Target, TPD1 protein homolog 1-like from Pentapetalae (possibly one domain of it): MNRIGGECSKDDVAIYQGPTEPLPDGVPTYTVQILNVCASDCSISDIHVSCGWFSSARLVNPSVFRRIYYDDCLVNDGNALGPGDGISFQYANSFPYPLSVSAVSC
Starting binder, a nanobody: QVQLQESGGGLVQAGGSLRLSCAASGNAFASGVMGWYRQAPGKERELVASILIFGYAIYADSVKGRFTISRDNAKNTVYLQMNSLKPEDTAVYYCAAANFSSDSFSIGKESSFDYWGQGTQVTVSS

Residues are numbered sequentially along each chain shown, not by an antibody scheme. No binding was measured: a structure prediction model computes both the structures and the outcomes described here.

The site on the target is mostly a strand surface. Tyr16 to Pro19, Thr31 to Leu35 and Gly84 to Ser88 form its core, with loop residues such as Asn61 and Val64 at the edge. It mixes greasy patches (Tyr16, Leu35, Val37) with polar groups (Gln33, Ser88) and one acid, Asp85. In the starting model, the binder's CDR2 covers the Tyr16 side with Phe54 and Tyr56. Its CDR3 runs along Gly84 to Ser88, pairing backbone to backbone through Asp103, Phe105 and Ile107.

## Mutant 1: p.Asp103Glu and p.Phe105Trp

Both replacements are in CDR3. In the parent sequence, here the starting binder, Asp103 hydrogen-bonds to target Asn61 and touches Val64, while Phe105 lies against Gln33, Leu35 and Gly86 to Ser88.

This mutant is expected to be a stronger binder, and it becomes the parent sequence. Glu103 keeps the Asn61 bond and adds contact with that residue; Trp105 keeps most of the old surface and gains a hydrogen bond to Ser88. Probably the longer acid and the larger aromatic, which can also hydrogen-bond, both suit the site, but the pair cannot be separated.

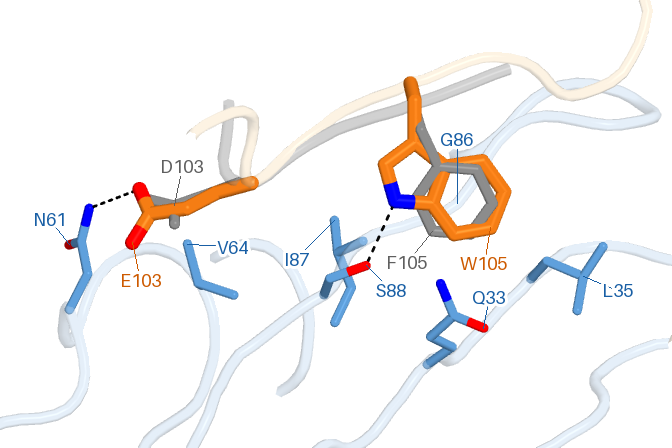
p.Asp103Glu and p.Phe105Trp, with the old side chains in gray, the new ones in orange and target residues, including Gln33, Asn61 and Ser88, in blue. Each close-up shows one of several predicted models, with close polar atoms joined by dashes; the discussion ignores those that don't recur across predictions.

## Mutant 2: p.Trp105Phe and p.Ile107Leu

The first replacement restores the starting Phe at 105, where Trp touches Gln33, Leu35, Gly86 and Ile87 and hydrogen-bonds to Ser88. Nearby in CDR3, Ile107 pairs with Gly84 through its backbone and rests its side chain there.

By the model, this mutant is less likely to bind, so the parent sequence stands. Phe105 loses the Ser88 hydrogen bond, as Phe has no polar group to make one. Leu107 keeps the backbone pairing but not the side-chain contact. Either change could carry the cost.

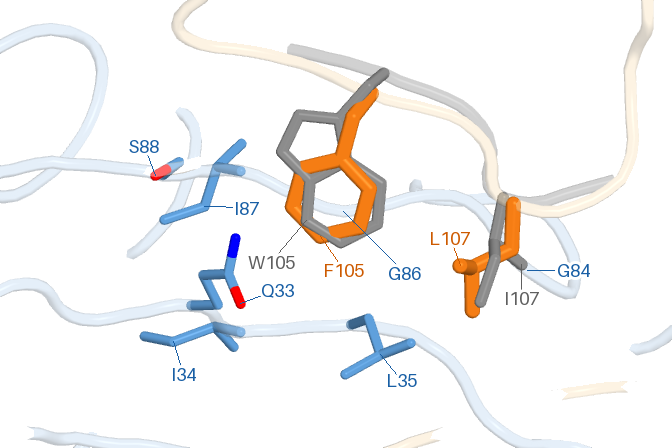
p.Trp105Phe and p.Ile107Leu beside target Gln33, Leu35, Gly84 and Ser88.

## Mutant 3: p.Ile53Leu

Ile53, in CDR2, rests against target Gln33. The replacement is equally greasy and the same size, but branches differently.

The score rates this mutant superior, and it becomes the parent sequence. Leu53 now touches Thr31, and its backbone hydrogen-bonds to Gln33; neighboring Leu52 also reaches Tyr16. As this is a single replacement, the gain belongs to it, probably through a better fit of side-chain shape.

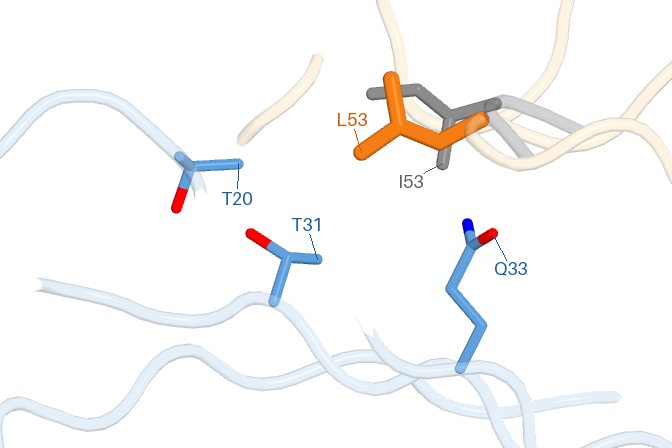
p.Ile53Leu near target Thr20, Thr31 and Gln33.

## Mutant 4: p.Phe54Leu

Phe54, also in CDR2, spreads over target Tyr16, Gln17, Gly18 and Thr31. Leu is still greasy but has no ring.

This one is expected to be a weaker binder, and the parent sequence is kept. Leu54 holds on to Tyr16, Gln17 and Gly18 and swaps Thr31 for Gln33. Its backbone also bonds to Gln33, while Leu53 loses its own bond there. The number of contacts hardly falls, so the missing aromatic ring is the likelier reason.

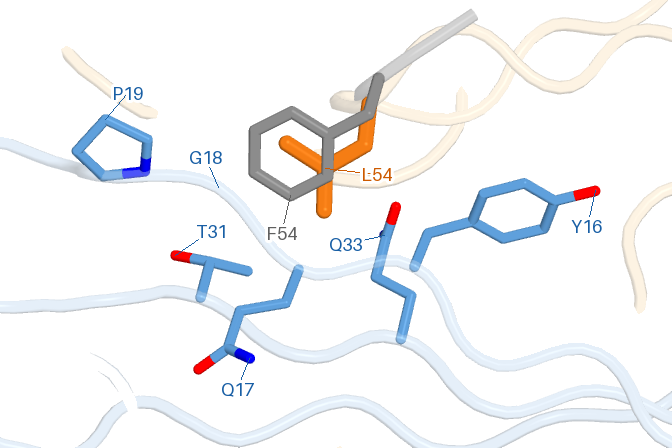
p.Phe54Leu over target Tyr16, Gln17, Gly18 and Thr31.

## Mutant 5: p.Leu53His and p.Phe100Lys

Leu53 touches target Thr31 and bonds to Gln33 through its backbone. Phe100, in CDR3, has no lasting contact with the target.

The mutant is far less likely to bind, by the model, and is not carried forward. His53 keeps the backbone bond but leaves Thr31; Lys100 finds no partner. Elsewhere, Gly32 loses its backbone bond to Gln33, and Ser106 its bond to the backbone of Gly84. A more polar side chain at 53 may suit this spot poorly, though Lys100 could share the blame.

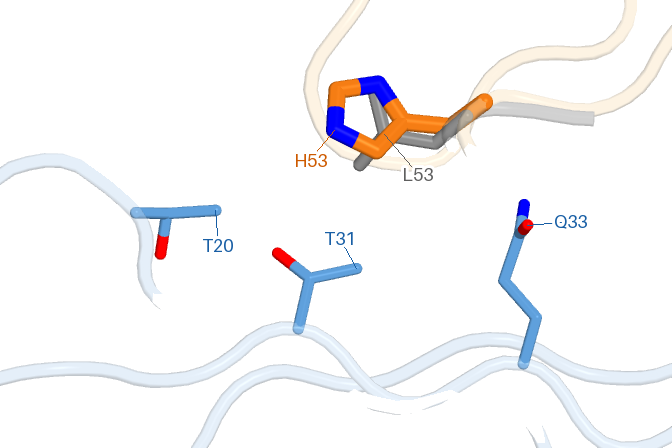
p.Leu53His near target Thr20, Thr31 and Gln33.

## Mutant 6: p.Phe54Leu and p.Gly108Phe

Leu returns at 54 in place of the Phe that covers Tyr16, Gln17, Gly18 and Thr31. With it, Gly108 in CDR3, which makes no steady contact, becomes a bulky Phe.

By the score this mutant is greatly inferior, and the parent sequence remains. Phe108 does gain contact with target Pro83 and Gly84, but Leu54 now reaches only Tyr16. The new contact evidently does not make up for what is lost, perhaps because a large ring crowds the place of a glycine.

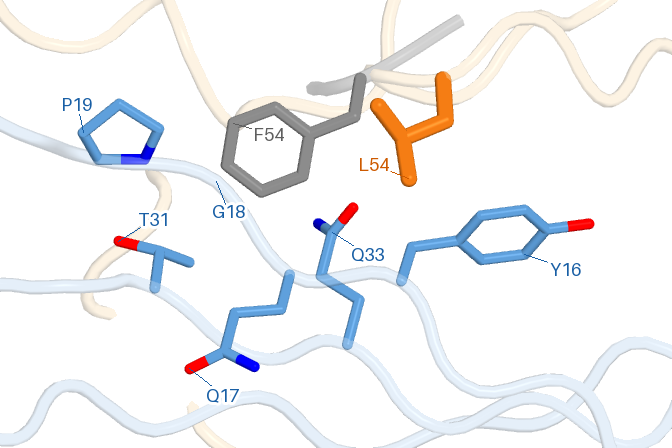
p.Phe54Leu over target Tyr16, Gln17, Gly18 and Thr31.

## Mutant 7: p.Trp105Phe and p.Gly108Phe

Here Phe108 is paired with Phe at 105, replacing the Trp that touches Gln33, Leu35, Gly86 and Ile87 and bonds to Ser88.

The mutant is expected to be a weaker binder; the parent sequence does not change. Phe108 again meets Pro83 and Gly84, and binder Lys109 forms a salt bridge with Asp85. Against that, the side-chain bond from 105 to Ser88 goes, and Ser106 loses some of its hold. The added contacts seem not to repay the loss of Trp's polar group.

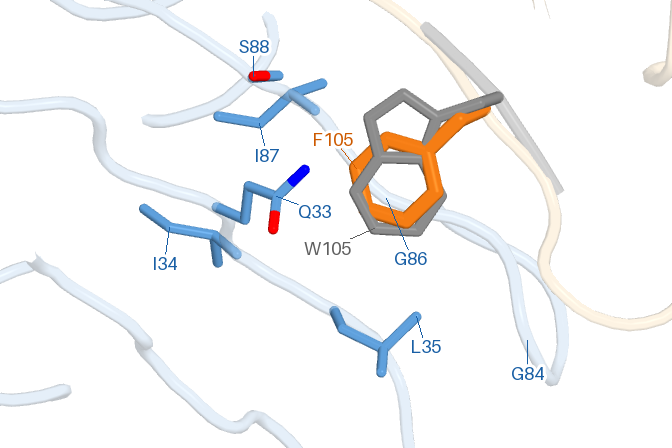
p.Trp105Phe beside target Gln33, Leu35, Gly86 and Ser88.

## Mutant 8: p.Phe100Asp

Phe100 is replaced alone this time, by a small acid. As before, the old side chain has no steady target contact.

The model rates this mutant about even with the parent sequence, which is retained. Asp100 makes no steady contact either, which fits a position that matters little to the interface.

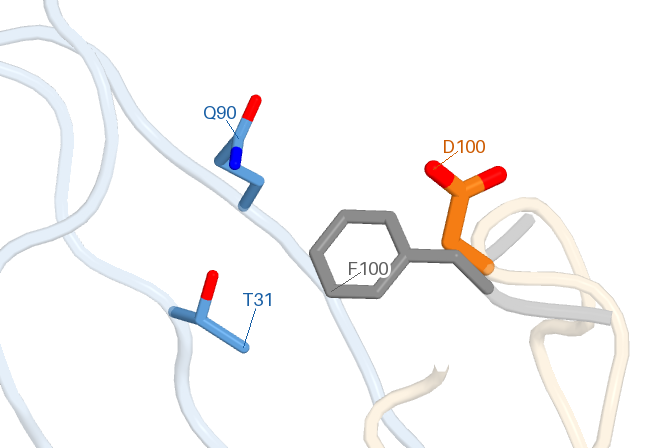
p.Phe100Asp, with target Thr31 and Gln90 drawn.

## Mutant 9: p.Phe54Leu and p.Trp105Phe

This mutant replaces both large aromatics: Phe54, over Tyr16, Gln17, Gly18 and Thr31, and Trp105, against Gln33, Leu35, Gly86 and Ile87 with its bond to Ser88.

It is less likely to bind, by the model, and is set aside. Leu54 still touches Tyr16, Gln17 and Thr31 and adds Gln33; Phe105 touches Ser88 without hydrogen-bonding to it. The Lys109 salt bridge with Asp85 reappears, yet does not rescue the design. Less aromatic surface is a plausible cause.

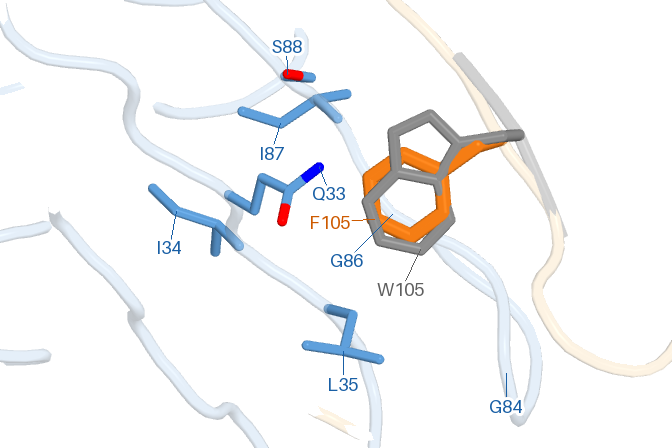
p.Trp105Phe beside target Gln33, Leu35, Gly86 and Ser88.

## Mutant 10: p.Leu52Ala and p.Ser102Met

Leu52, in CDR2, sits against target Tyr16. Ser102, in CDR3, only grazes Ser88.

By the score the mutant is inferior, so the parent sequence holds. Ala52 merely brushes Gln33 and Leu35, and Met102 has no lasting contact. The smaller side chain at 52 probably leaves greasy surface uncovered, though Met102 may contribute.

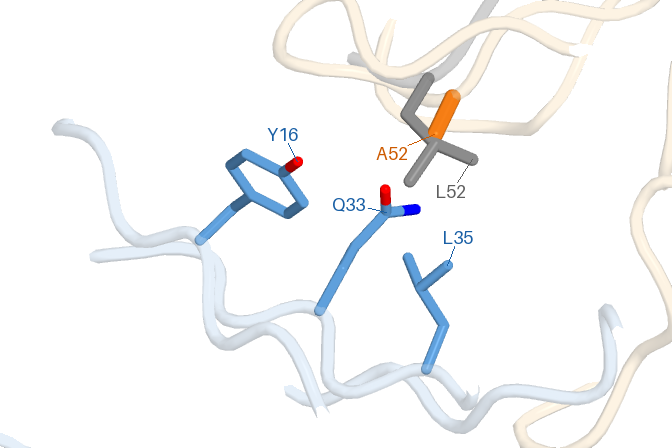
p.Leu52Ala near target Tyr16, Gln33 and Leu35.

## Mutant 11: p.Leu53Gly and p.Tyr56Asp

Two CDR2 residues change. Leu53 touches Thr31 and bonds to Gln33 by its backbone; Tyr56 covers Tyr16, Leu35 and Val37.

A much weaker binder is expected, and the parent sequence stays. Gly53 barely meets Gln33, and Asp56 keeps only Tyr16. A small charged side chain is a poor match for greasy Leu35 and Val37, but Gly53 also removes contact, so the damage cannot be divided.

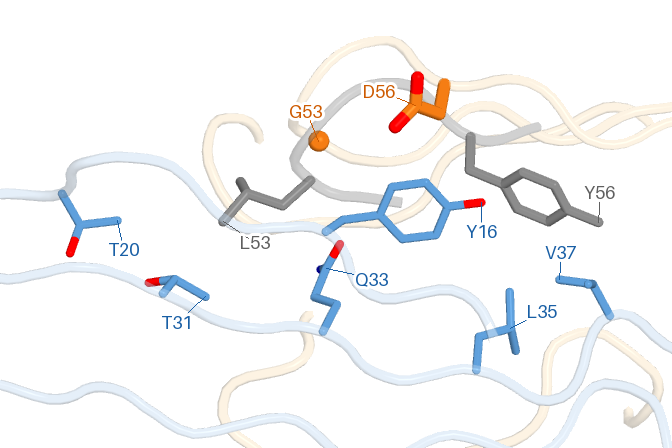
p.Leu53Gly and p.Tyr56Asp near target Tyr16, Thr31, Leu35 and Val37.

## Mutant 12: p.Ser102Thr and p.Glu103Gly

Ser102 grazes Ser88. Its neighbor Glu103 hydrogen-bonds to Asn61, touches Val64 and pairs with Ser88 through its backbone.

The model makes this mutant far less likely to bind, and it is dropped. Thr102 gains a side-chain bond to the backbone of Ser88, and Gly103 keeps the backbone pairing. What disappears is everything the Glu side chain did at Asn61 and Val64, the likeliest reason for the fall.

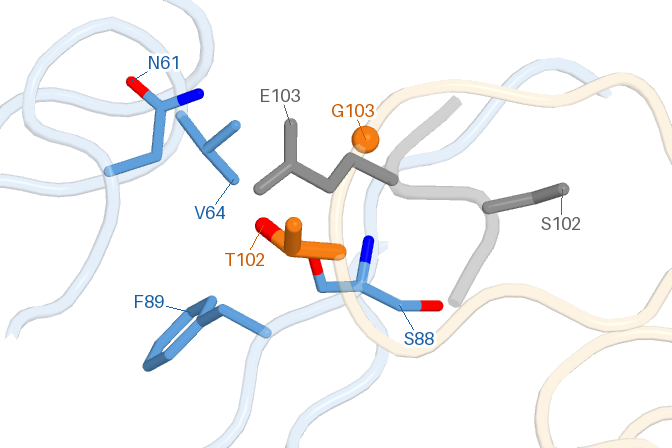
p.Ser102Thr and p.Glu103Gly near target Asn61, Val64 and Ser88.

## Mutant 13: p.Glu103Ile and p.Ile107His

Glu103, bonded to Asn61 and touching Val64, becomes greasy. Ile107, which pairs with Gly84 and rests on it, becomes polar.

This mutant is inferior by a wide margin on the score; the parent sequence continues. Ile103 keeps only its backbone pairing with Ser88. His107 still touches Gly84, but its backbone bonds to Asp85 instead. Ile cannot hydrogen-bond to Asn61 through its side chain, which probably hurts, as may the change at 107.

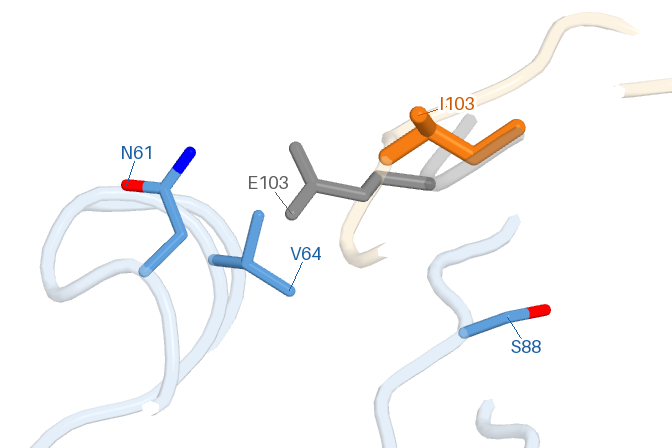
p.Glu103Ile near target Asn61, Val64 and Ser88.

## Mutant 14: p.Phe54Arg

Phe54 still covers Tyr16, Gln17, Gly18 and Thr31. Its replacement is long and positively charged.

The mutant is expected to be a far weaker binder, and the parent sequence is unchanged. Arg54 touches only Tyr16, the binder settles in a shifted position, and Leu53 loses both its contacts. Charge in place of a greasy ring is the probable cause.

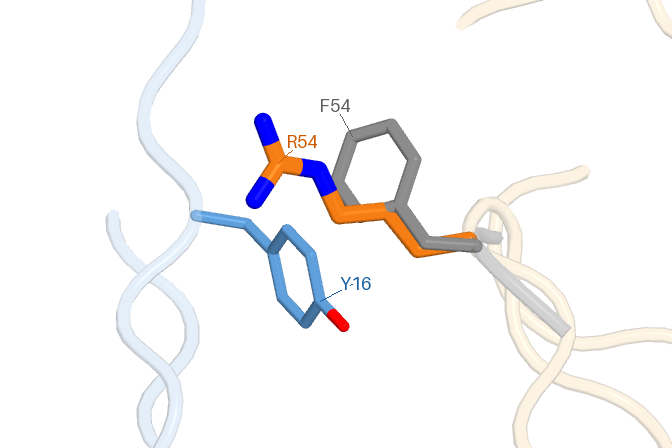
p.Phe54Arg near target Tyr16, with the old binder laid onto the new pose.

## Mutant 15: p.Val33Leu and p.Ser104Thr

Val33, in CDR1, has no steady target contact. Ser104, in CDR3, lightly brushes Gly86 and Ile87. Both replacements add a little bulk.

By the model this mutant is more likely to bind, and it becomes the parent sequence. Leu33 still makes no steady contact, and Thr104 adds only a faint touch on Asn76. Two contacts are even lost elsewhere, so the contacts do not explain the gain.

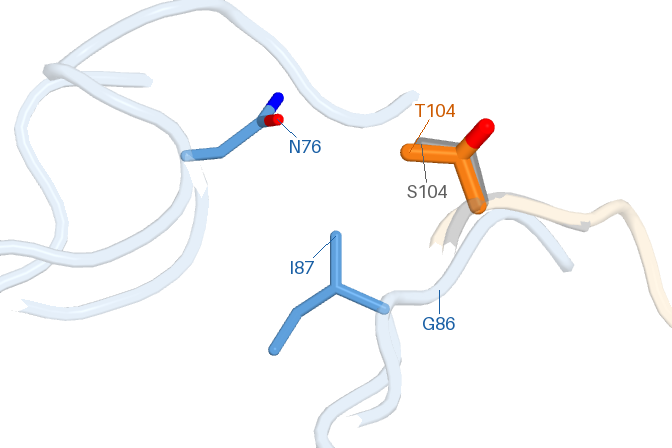
p.Ser104Thr near target Asn76, Gly86 and Ile87.

## Mutant 16: p.Glu103His and p.Trp105Ser

Two CDR3 residues change together: Glu103, with its Asn61 bond and Val64 contact, and Trp105, which covers Gln33, Leu35, Gly86 and Ile87 and bonds to Ser88.

The score places this mutant far below the parent sequence, which is kept. His103 only skims Gly86, Ser105 retains just its backbone pairing with Gly86, and the binder shifts on the target. Losing the large aromatic surface and the acid together likely explains this.

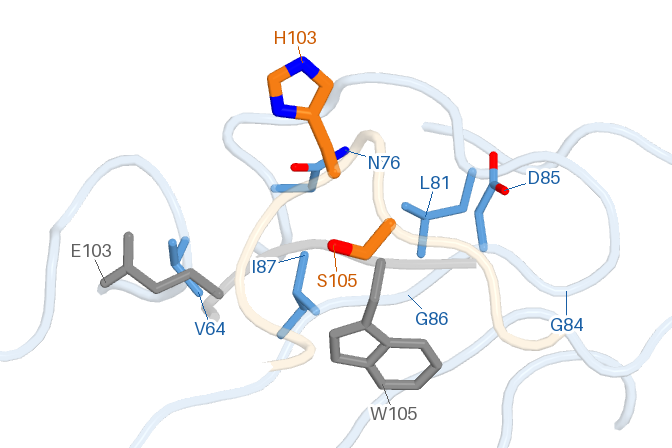
p.Glu103His and p.Trp105Ser near target Val64, Asp85, Gly86 and Ile87.

## The final design

The best design is the parent sequence left by mutant 15. It carries p.Val33Leu, p.Ile53Leu, p.Asp103Glu, p.Ser104Thr and p.Phe105Trp, and is expected to be a far stronger binder than the start.

Final binder: QVQLQESGGGLVQAGGSLRLSCAASGNAFASGLMGWYRQAPGKERELVASILLFGYAIYADSVKGRFTISRDNAKNTVYLQMNSLKPEDTAVYYCAAANFSSETWSIGKESSFDYWGQGTQVTVSS

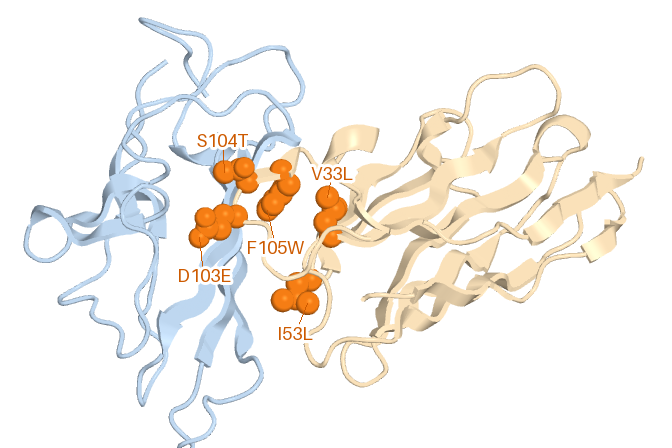
The whole final complex, with the target in pale blue, the binder in pale orange and the side chains that differ from the start as orange spheres.

## What this target wants from a binder

The predictions favor a broad aromatic at 54, over Tyr16 to Gly18 and Thr31: alone, Leu is worse there and Arg much worse. They favor Leu at 53, which beats Ile on its own; His and Gly appear only in poor pairs. Leu52 and Tyr56 look worth keeping as greasy cover for Tyr16 and Leu35, though each was tested only alongside another change.

In CDR3, Glu at 103 suits Asn61 and Val64, and Trp at 105 suits the Gln33, Leu35 and Ser88 surface. Every departure from either scores worse, but always in a pair. Ile107 is best left alone, with the same doubt.

Avoid charge or lost bulk on the greasy CDR2 side, and do not count on extra contacts to compensate: Phe108 and the Lys109 salt bridge appear only in designs that score worse. Position 100 tolerates Asp, so it offers some freedom. The gain from Leu33 and Thr104 is worth keeping as a pair, its cause unknown.